# Reading the interface between a minibinder and thioredoxin-1

The starting design is an 82-residue minibinder that lays one of its β-strands against a surface loop of its target, fruit fly thioredoxin-1.

Target sequence: MAGMQKKVIVVDSKNYFDKLIDDAGTSQYVLVEFFATWCGPCAMIGPRLEQLASDYFGRMLVLKIDVDLNEDLAVQYEVNSMPTFLIIKNRVTLIQFVGSNVDRVVNTVEKFVGKVEDSKEHKSKELPVKLP

Starting binder: QLYVFRSPDVTLVAYETPSGRVRVYKIAGDNADPDAGKIQDGLAPYFRELVRQGLSKDEIARRMLAKRRELAALYAARRRAA

Folding the sequences together gives this model.
Amino acid sequence: MAGMQKKVIVVDSKNYFDKLIDDAGTSQYVLVEFFATWCGPCAMIGPRLEQLASDYFGRMLVLKIDVDLNEDLAVQYEVNSMPTFLIIKNRVTLIQFVGSNVDRVVNTVEKFVGKVEDSKEHKSKELPVKLP
Amino acid sequence: QLYVFRSPDVTLVAYETPSGRVRVYKIAGDNADPDAGKIQDGLAPYFRELVRQGLSKDEIARRMLAKRRELAALYAARRRAA
């Protein structure tokens, strides 16, 4: 398989973070992972985060923030557990949660952003649609 | 220097950053901790004091885990009373 393009954006400063949030605006959700290189569960979630970035391309940005390199952001969001996630839309933090396992992360994304198979084309219908 | 405190129900990581701030993190398990922020607020200055005293890593770990249990029980009791 040809190498996968990296869709997860590694954030190296608060200014860059703020720019990415501003650029996403109302058009994209933003999933943020606060992680550390010494955090085993964080490393275990990494491959699934890349999959989420690929699956939700255009609908959701996926960011990673190393707390050791971005102390100011970790303090700003009161990060107390690893890994901690945010879902942001239109500069508003919709939820902050601890990613205790991959399923919790995926389920939370689905609740706020929608399932992978959902598309804007389906939103043109006014009738409720149960997803399989 | 990064300190890792392991117990059957929790793993903590504590260290002093280059800016001089103490960070204490819980590595996530299956359970969210409803008092995590309050517990960390109590643990950070305690950790700094233990390091200042020059205690061994083993002694710091033992005291940090004991203090965490104490704080968790305290805040759990306060939630039940409220």

Every structure and binding outcome here is computed rather than measured.

The backbones of binder Lys26 and Ala28 hydrogen-bond to the target loop holding Asn80 and Met82. Binder Leu2, Val13, Tyr15, Tyr25 and Ile27 gather around target Trp38, while binder Thr17, Ser19 and Arg21 meet target Glu71. Each variant is built on the baseline, the best design so far, and its replacements carry forward only if it becomes the new baseline.

## Tyr25Lys and Ala36Leu

Binder Tyr25, in the third strand, lies against target Trp38, Val67, Val79, Asn80 and Met82. Ala36, in the binder's first helix, grazes Asn80. Would Tyr25Lys with Ala36Leu make the binder better?

Probably not; it looks far worse. No reliable bound arrangement emerges. Losing a ring from a largely hydrophobic site is a plausible cause, though the bulkier leucine may contribute.

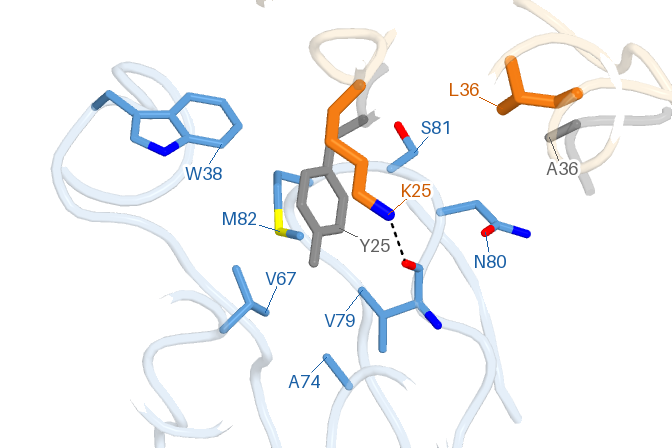
Tyr25Lys and Ala36Leu, with old side chains gray, new ones orange, and target residues including Trp38, Asn80 and Met82 blue. Dashes in these pictures mark polar contacts in a single prediction; the text goes by what most predictions agree on, which may be fewer bonds.

## Leu2Ser

Leu2, in a binder loop, rests on target Trp38. Were the binder to carry Leu2Ser, how would it fare?

Likely worse than the baseline. Serine makes no lasting target contact, which suggests it is too small and polar to cover the indole ring.

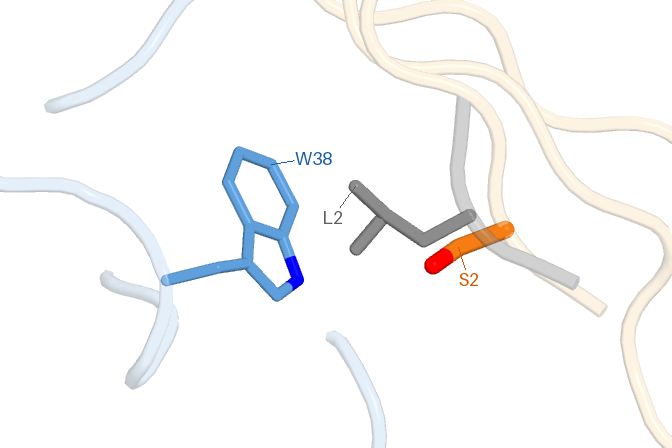
Leu2Ser beside target Trp38.

## Arg21Tyr

Arg21, in the binder's third strand, forms a salt bridge with target Glu71 and touches Val75. Will the target be bound less tightly after Arg21Tyr?

No, about equally tightly, by prediction. Tyrosine only brushes Glu71, and binder Arg23 loses its hydrogen bond to the backbone of target Val79. The salt bridge appears dispensable.

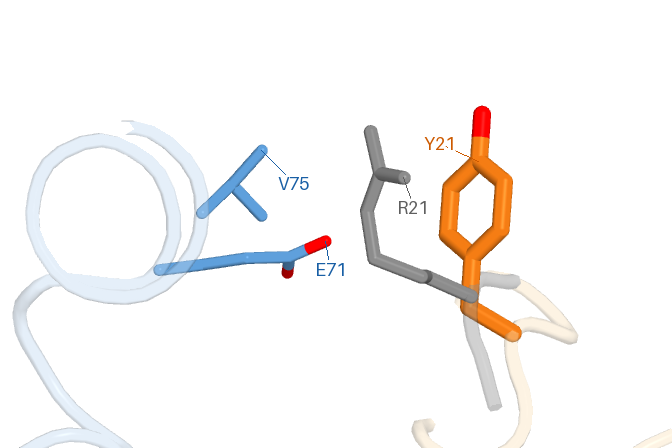
Arg21Tyr with target Glu71 and Val75.

## Arg21Glu and Lys26Met

Binder Arg21 pairs with target Glu71, while Lys26, in the same binder strand, makes backbone bonds to target Asn80 and Met82. What's the binding outcome of Arg21Glu with Lys26Met?

A predicted reduction. Methionine keeps the backbone bonds and meets target Ser81, but glutamate puts a negative charge beside Glu71. Binder Thr17 and Ser19 lose their hydrogen bonds to Glu71, although binder Arg23 gains a salt bridge there. Repulsion is a likely cause, but neither replacement is tested alone.

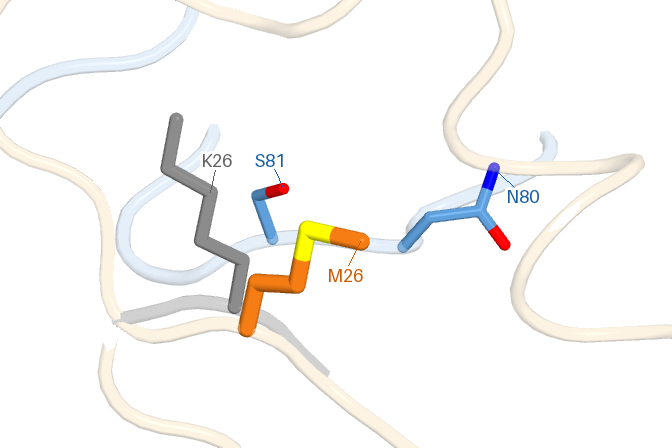
Lys26Met beside target Asn80 and Ser81.

## Tyr25Arg and Lys26Gln

Binder Tyr25 fills the patch beside target Trp38, and binder Lys26 pairs with the target's backbone. Is the Tyr25Arg and Lys26Gln variant worse at binding than the baseline?

No, they're predicted to be comparable. Arginine still lies against target Trp38, Val67 and Met82 and hydrogen-bonds to the Val79 backbone. Glutamine bonds to target Ser81 and keeps the backbone link to Met82, though not Asn80. Arginine's long chain and flat tip may partly substitute for a ring.

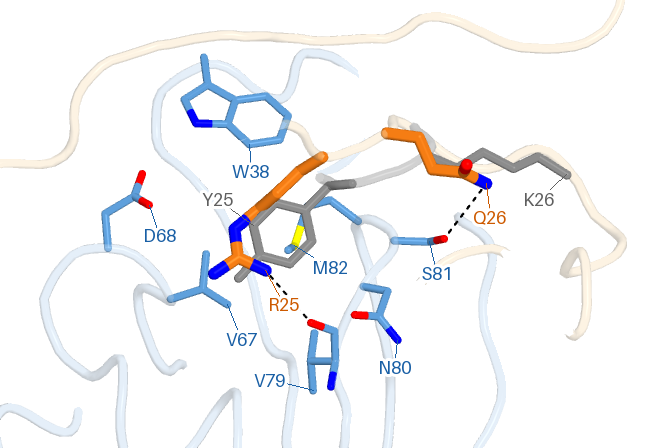
Tyr25Arg and Lys26Gln among target Trp38, Val67, Val79, Ser81 and Met82.

## Thr17Asn and Ser19Arg

Binder Thr17, in the second strand, and Ser19, in the following loop, both hydrogen-bond to target Glu71. If the Thr17Asn and Ser19Arg variant were made, would it lose grip on the target?

No, its modelled grip stays about the same. Asparagine keeps a bond to Glu71, which the new arginine hardly reaches. Binder Arg23 trades its bond to target Val79 for a salt bridge with Glu71, perhaps compensating.

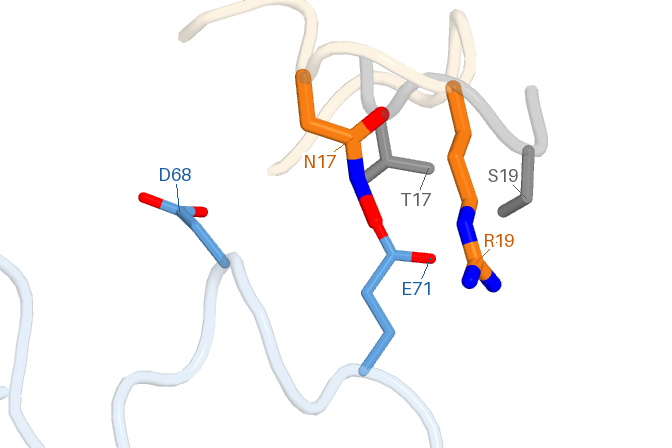
Thr17Asn and Ser19Arg near target Asp68 and Glu71.

## Val13Lys and Tyr25Ile

Binder Val13 and Tyr25 touch target Trp38 from the second and third strands. Would Val13Lys with Tyr25Ile improve the binder?

Probably not; it looks much worse. The binder finds no convincing placement. A charge in the hydrophobic cluster, a branched side chain replacing the broad ring, or both could be responsible.

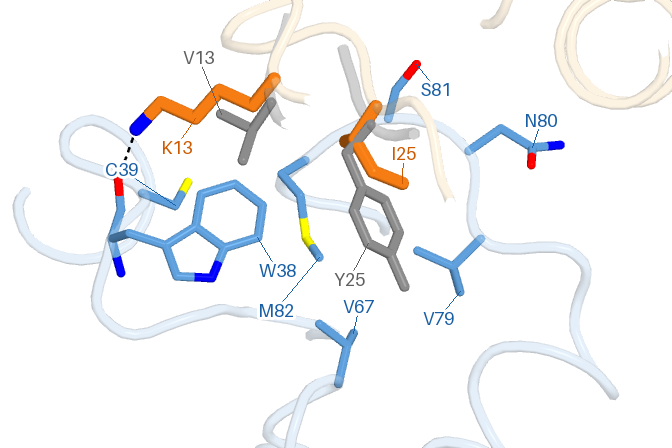
Val13Lys and Tyr25Ile with target Trp38, Val67, Val79 and Met82.

## Tyr15Trp

Tyr15, in the binder's second strand, leans on target Trp38 and hydrogen-bonds to Asp68. How would a binder carrying Tyr15Trp fare?

Likely far worse than the baseline, with no dependable bound structure. Tryptophan is larger and lacks tyrosine's hydroxyl, so it may both crowd the site and forfeit the bond to Asp68.

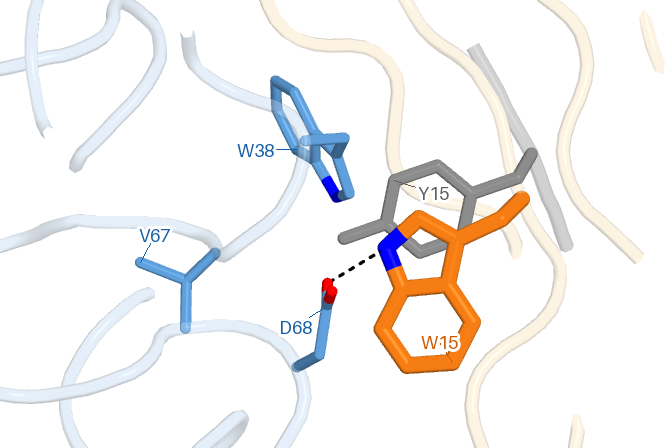
Tyr15Trp beside target Trp38, Val67 and Asp68.

## Gln40Thr

Gln40, in the binder's first helix, rests against target Asn80. Will the target be bound less tightly after Gln40Thr?

No, more tightly, by prediction, and this variant becomes the baseline. Threonine only skims Asn80, but binder Tyr15 now presses against target Asp68, and binder Lys26 against target Ser81. A shorter side chain may ease the fit, though these gains also appear in variants that do not improve.

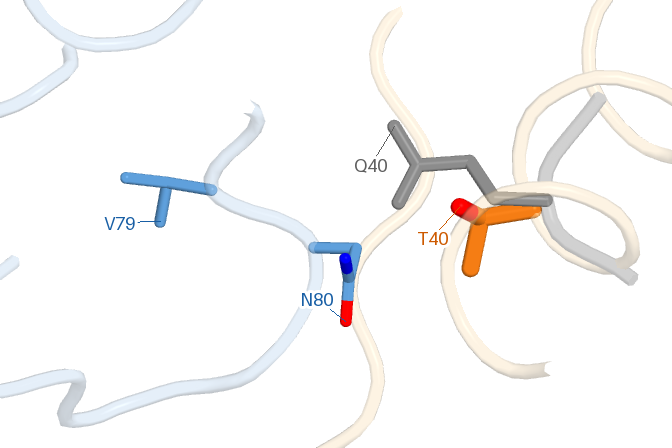
Gln40Thr near target Val79 and Asn80.

## Val13Ile and Gly37Leu

Binder Val13 contacts target Trp38, and Gly37, in the binder's first helix, just reaches target Asn80. What do Val13Ile and Gly37Leu do to binding?

They bring a large predicted reduction. Isoleucine still meets Trp38, and leucine reaches target Glu78. The helix may have little room for bulk here, and a greasy side chain is a poor partner for a carboxylate.

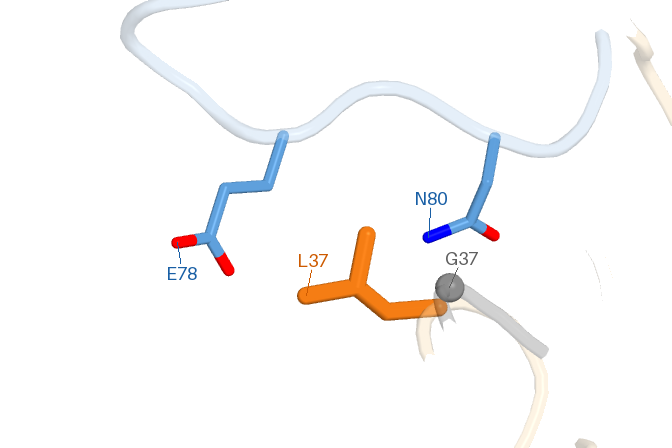
Gly37Leu with target Glu78 and Asn80.

## Val13Ala and Gly37Trp

Binder Val13 again starts on target Trp38, and binder Gly37 near target Asn80. Is the Val13Ala and Gly37Trp variant worse at binding than the baseline?

Yes, far worse in the prediction. Alanine retains contact with Trp38, and tryptophan lies against target Glu78. Bulk at binder position 37 is the feature shared with the previous variant, although both also change Val13.

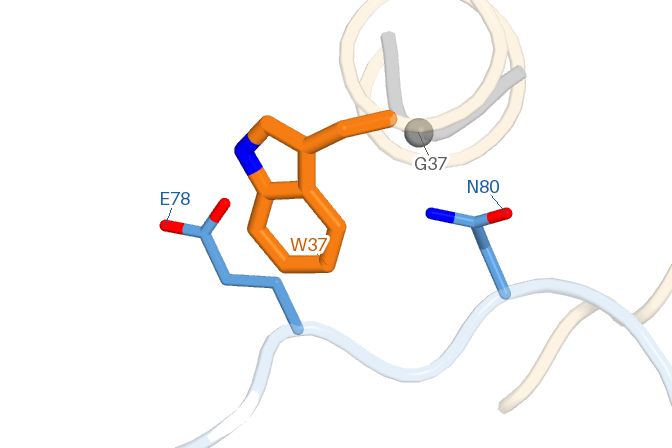
Gly37Trp with target Glu78 and Asn80.

## Leu2Pro and Ser19Ala

Binder Leu2 covers target Trp38, while binder Ser19 now only grazes target Glu71. Would a variant with Leu2Pro and Ser19Ala lose grip on the target?

Yes, its grip is expected to loosen. Proline still touches Trp38, and alanine has no stable contact. Proline may cover the indole less well, or the missing serine hydroxyl may matter.

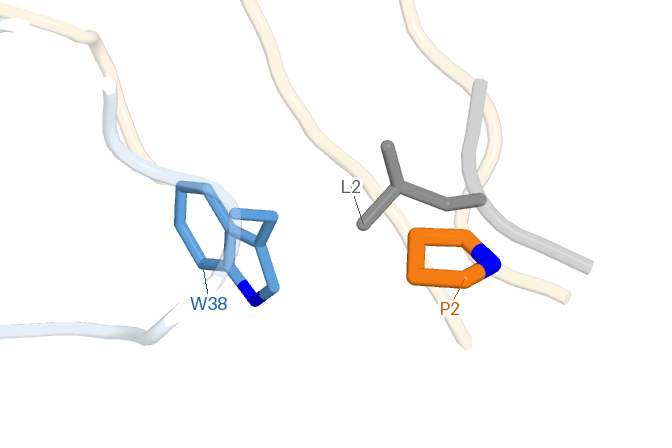
Leu2Pro beside target Trp38.

## Thr17Ser and Gly29Pro

In this baseline, binder Thr17 scarcely meets target Glu71, and Gly29, in the loop after the binder's third strand, brushes target Ser100. Would Thr17Ser with Gly29Pro make the binder better?

Probably, yes, and the pair joins the baseline. Serine hydrogen-bonds to Glu71, proline settles against target Ser81 and Val98, and binder Ile27 gains contact with target Met82. Proline may also stiffen the loop, but either replacement could supply the benefit.

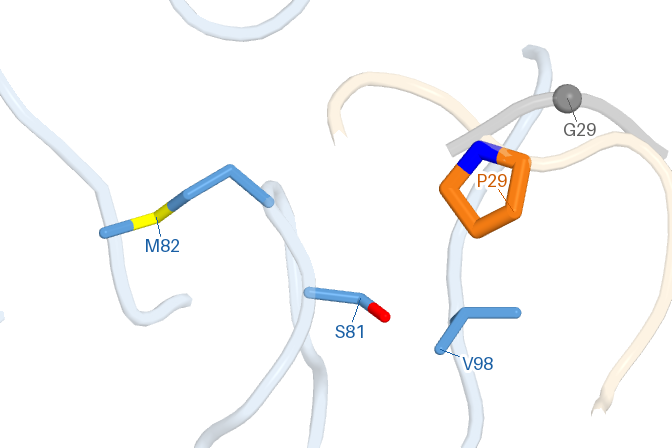
Gly29Pro among target Ser81, Met82 and Val98.

## Phe5Leu and Lys26Gln

Phe5, in the binder's first strand, has no persistent target contact. Binder Lys26 touches target Ser81 and makes backbone bonds to Asn80 and Met82. Were the binder to carry Phe5Leu and Lys26Gln, how would it fare?

Likely better, so this becomes the baseline. Leucine also stays off the target, and glutamine keeps the backbone bonds but drops the Ser81 contact. The contacts do not explain the gain.

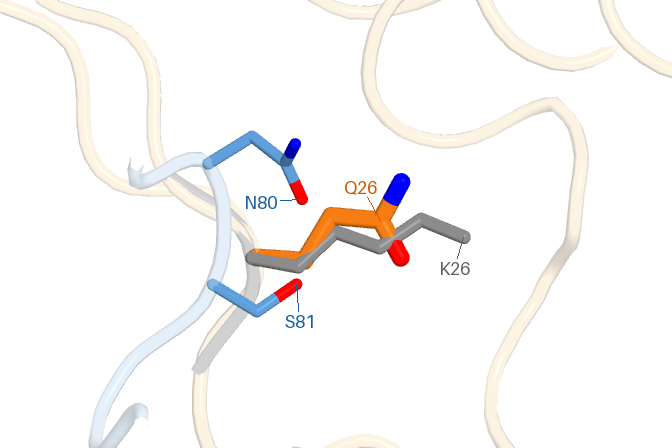
Lys26Gln beside target Asn80 and Ser81.

## Ala36Glu and Gly37Ser

Binder helix residues Ala36 and Gly37 both lightly touch target Asn80. Will the target be held less tightly after Ala36Glu and Gly37Ser?

Yes, far less tightly, as modelled. Glutamate lies against target Val98, serine skims target Asn80, Ser81 and Val98, and binder Gln26 gains contact with Ser81. A charge against a hydrophobic side chain, or extra volume on this helix face, may disturb the fit.

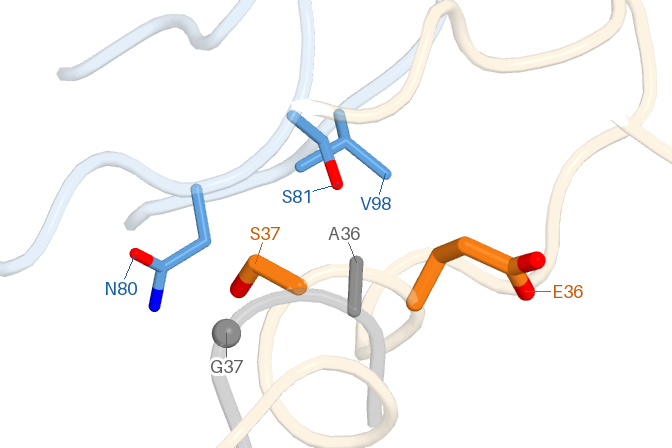
Ala36Glu and Gly37Ser near target Asn80, Ser81 and Val98, with the old binder overlaid on the new pose.

## Ile27Val

Ile27, in the binder's third strand, contacts target Trp38, Pro41 and Met82. What's the binding outcome of Ile27Val?

No meaningful shift is predicted. Valine keeps only the Pro41 contact, and binder Thr40 eases off target Asn80. Isoleucine's extra reach seems to add little.

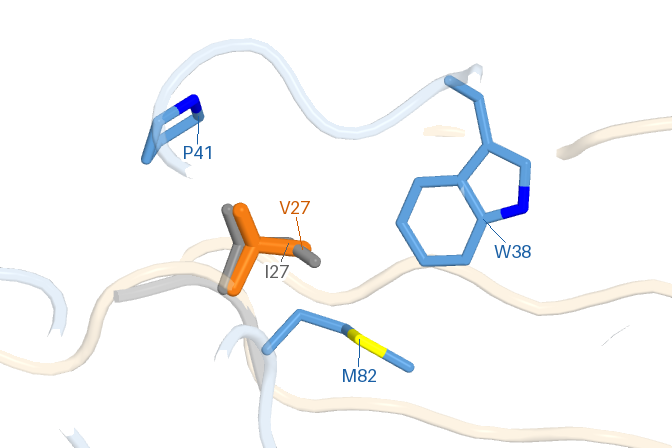
Ile27Val with target Trp38, Pro41 and Met82.

## Val24Ile and Gln26Phe

In the binder's third strand, Val24 grazes target Asn80, and Gln26 makes backbone bonds to target Asn80 and Met82. Does the Val24Ile and Gln26Phe variant bind worse than the baseline?

No, it's predicted to bind better, and it becomes the baseline. Phenylalanine keeps the backbone bonds and lies against target Ser81, isoleucine still only grazes Asn80, and binder Thr40 now hydrogen-bonds to Asn80. The ring's added surface may help, though the two replacements cannot be separated.

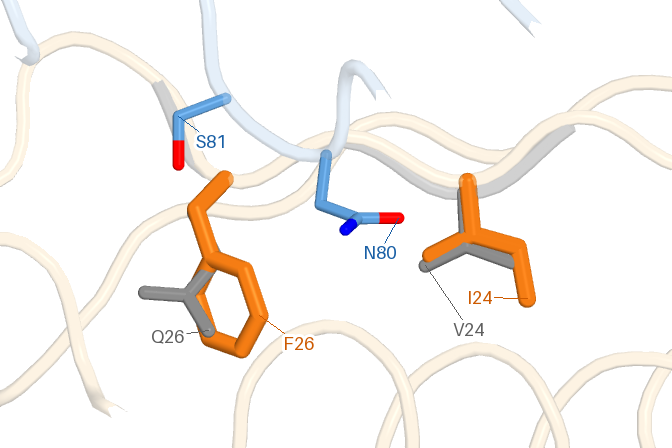
Val24Ile and Gln26Phe beside target Asn80 and Ser81.

## Ser17Asp

Binder Ser17 hydrogen-bonds to target Glu71. If the Ser17Asp variant were made, would it lose grip?

No, its computed grip is about the same, and serine stays. Aspartate brings a like charge near Glu71, and binder Ser19 loses its bond there, while binder Arg21 moves against Glu71. That nearby positive charge may offset the repulsion.

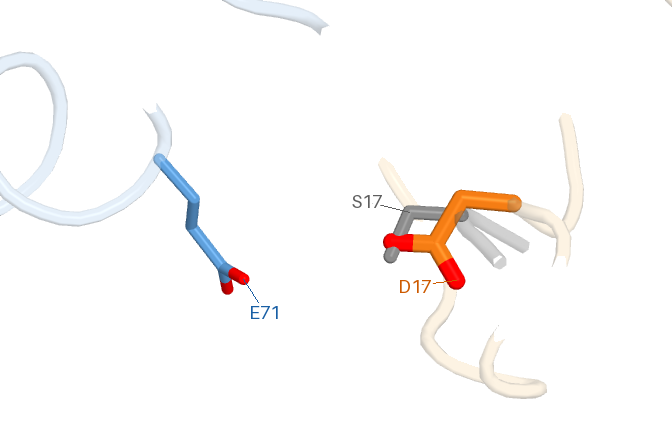
Ser17Asp beside target Glu71.

## The final design and what the target wants

The best design carries Phe5Leu, Thr17Ser, Val24Ile, Lys26Phe (by way of glutamine), Gly29Pro and Gln40Thr. It is predicted to bind far better than the starting design, with a confidently modelled interface.

Final binder: QLYVLRSPDVTLVAYESPSGRVRIYFIAPDNADPDAGKITDGLAPYFRELVRQGLSKDEIARRMLAKRRELAALYAARRRAA

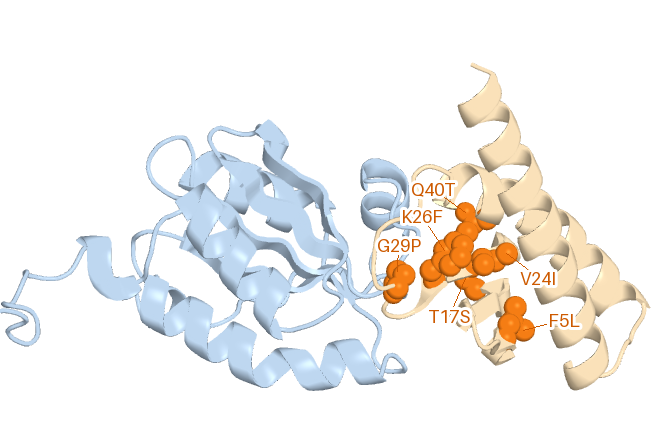
The final complex, with the target pale blue, the binder pale orange, and side chains that differ from the start as orange spheres.

The predictions favor a hydrophobic cluster around target Trp38, with leucine at binder position 2, valine at 13 and tyrosines at 15 and 25. Tyr15 also bonds to target Asp68, and tryptophan is a poor substitute. Arginine is tolerated at 25 in one paired variant, and isoleucine or valine serves at 27.

They also favor backbone pairing from binder positions 26 and 28 to the target's Asn80 to Met82 loop. That pairing accepts several side chains at 26, and the best design combines phenylalanine there with proline at 29 and threonine at 40. Near target Glu71, small hydroxyl-bearing residues suit binder positions 17 and 19, but individual polar contacts appear negotiable.

The changes to avoid are a small polar residue at binder position 2 and, on the evidence of paired replacements, lysine or isoleucine at 25, lysine at 13, glutamate at 21, and larger side chains in place of the binder's Ala36 and Gly37.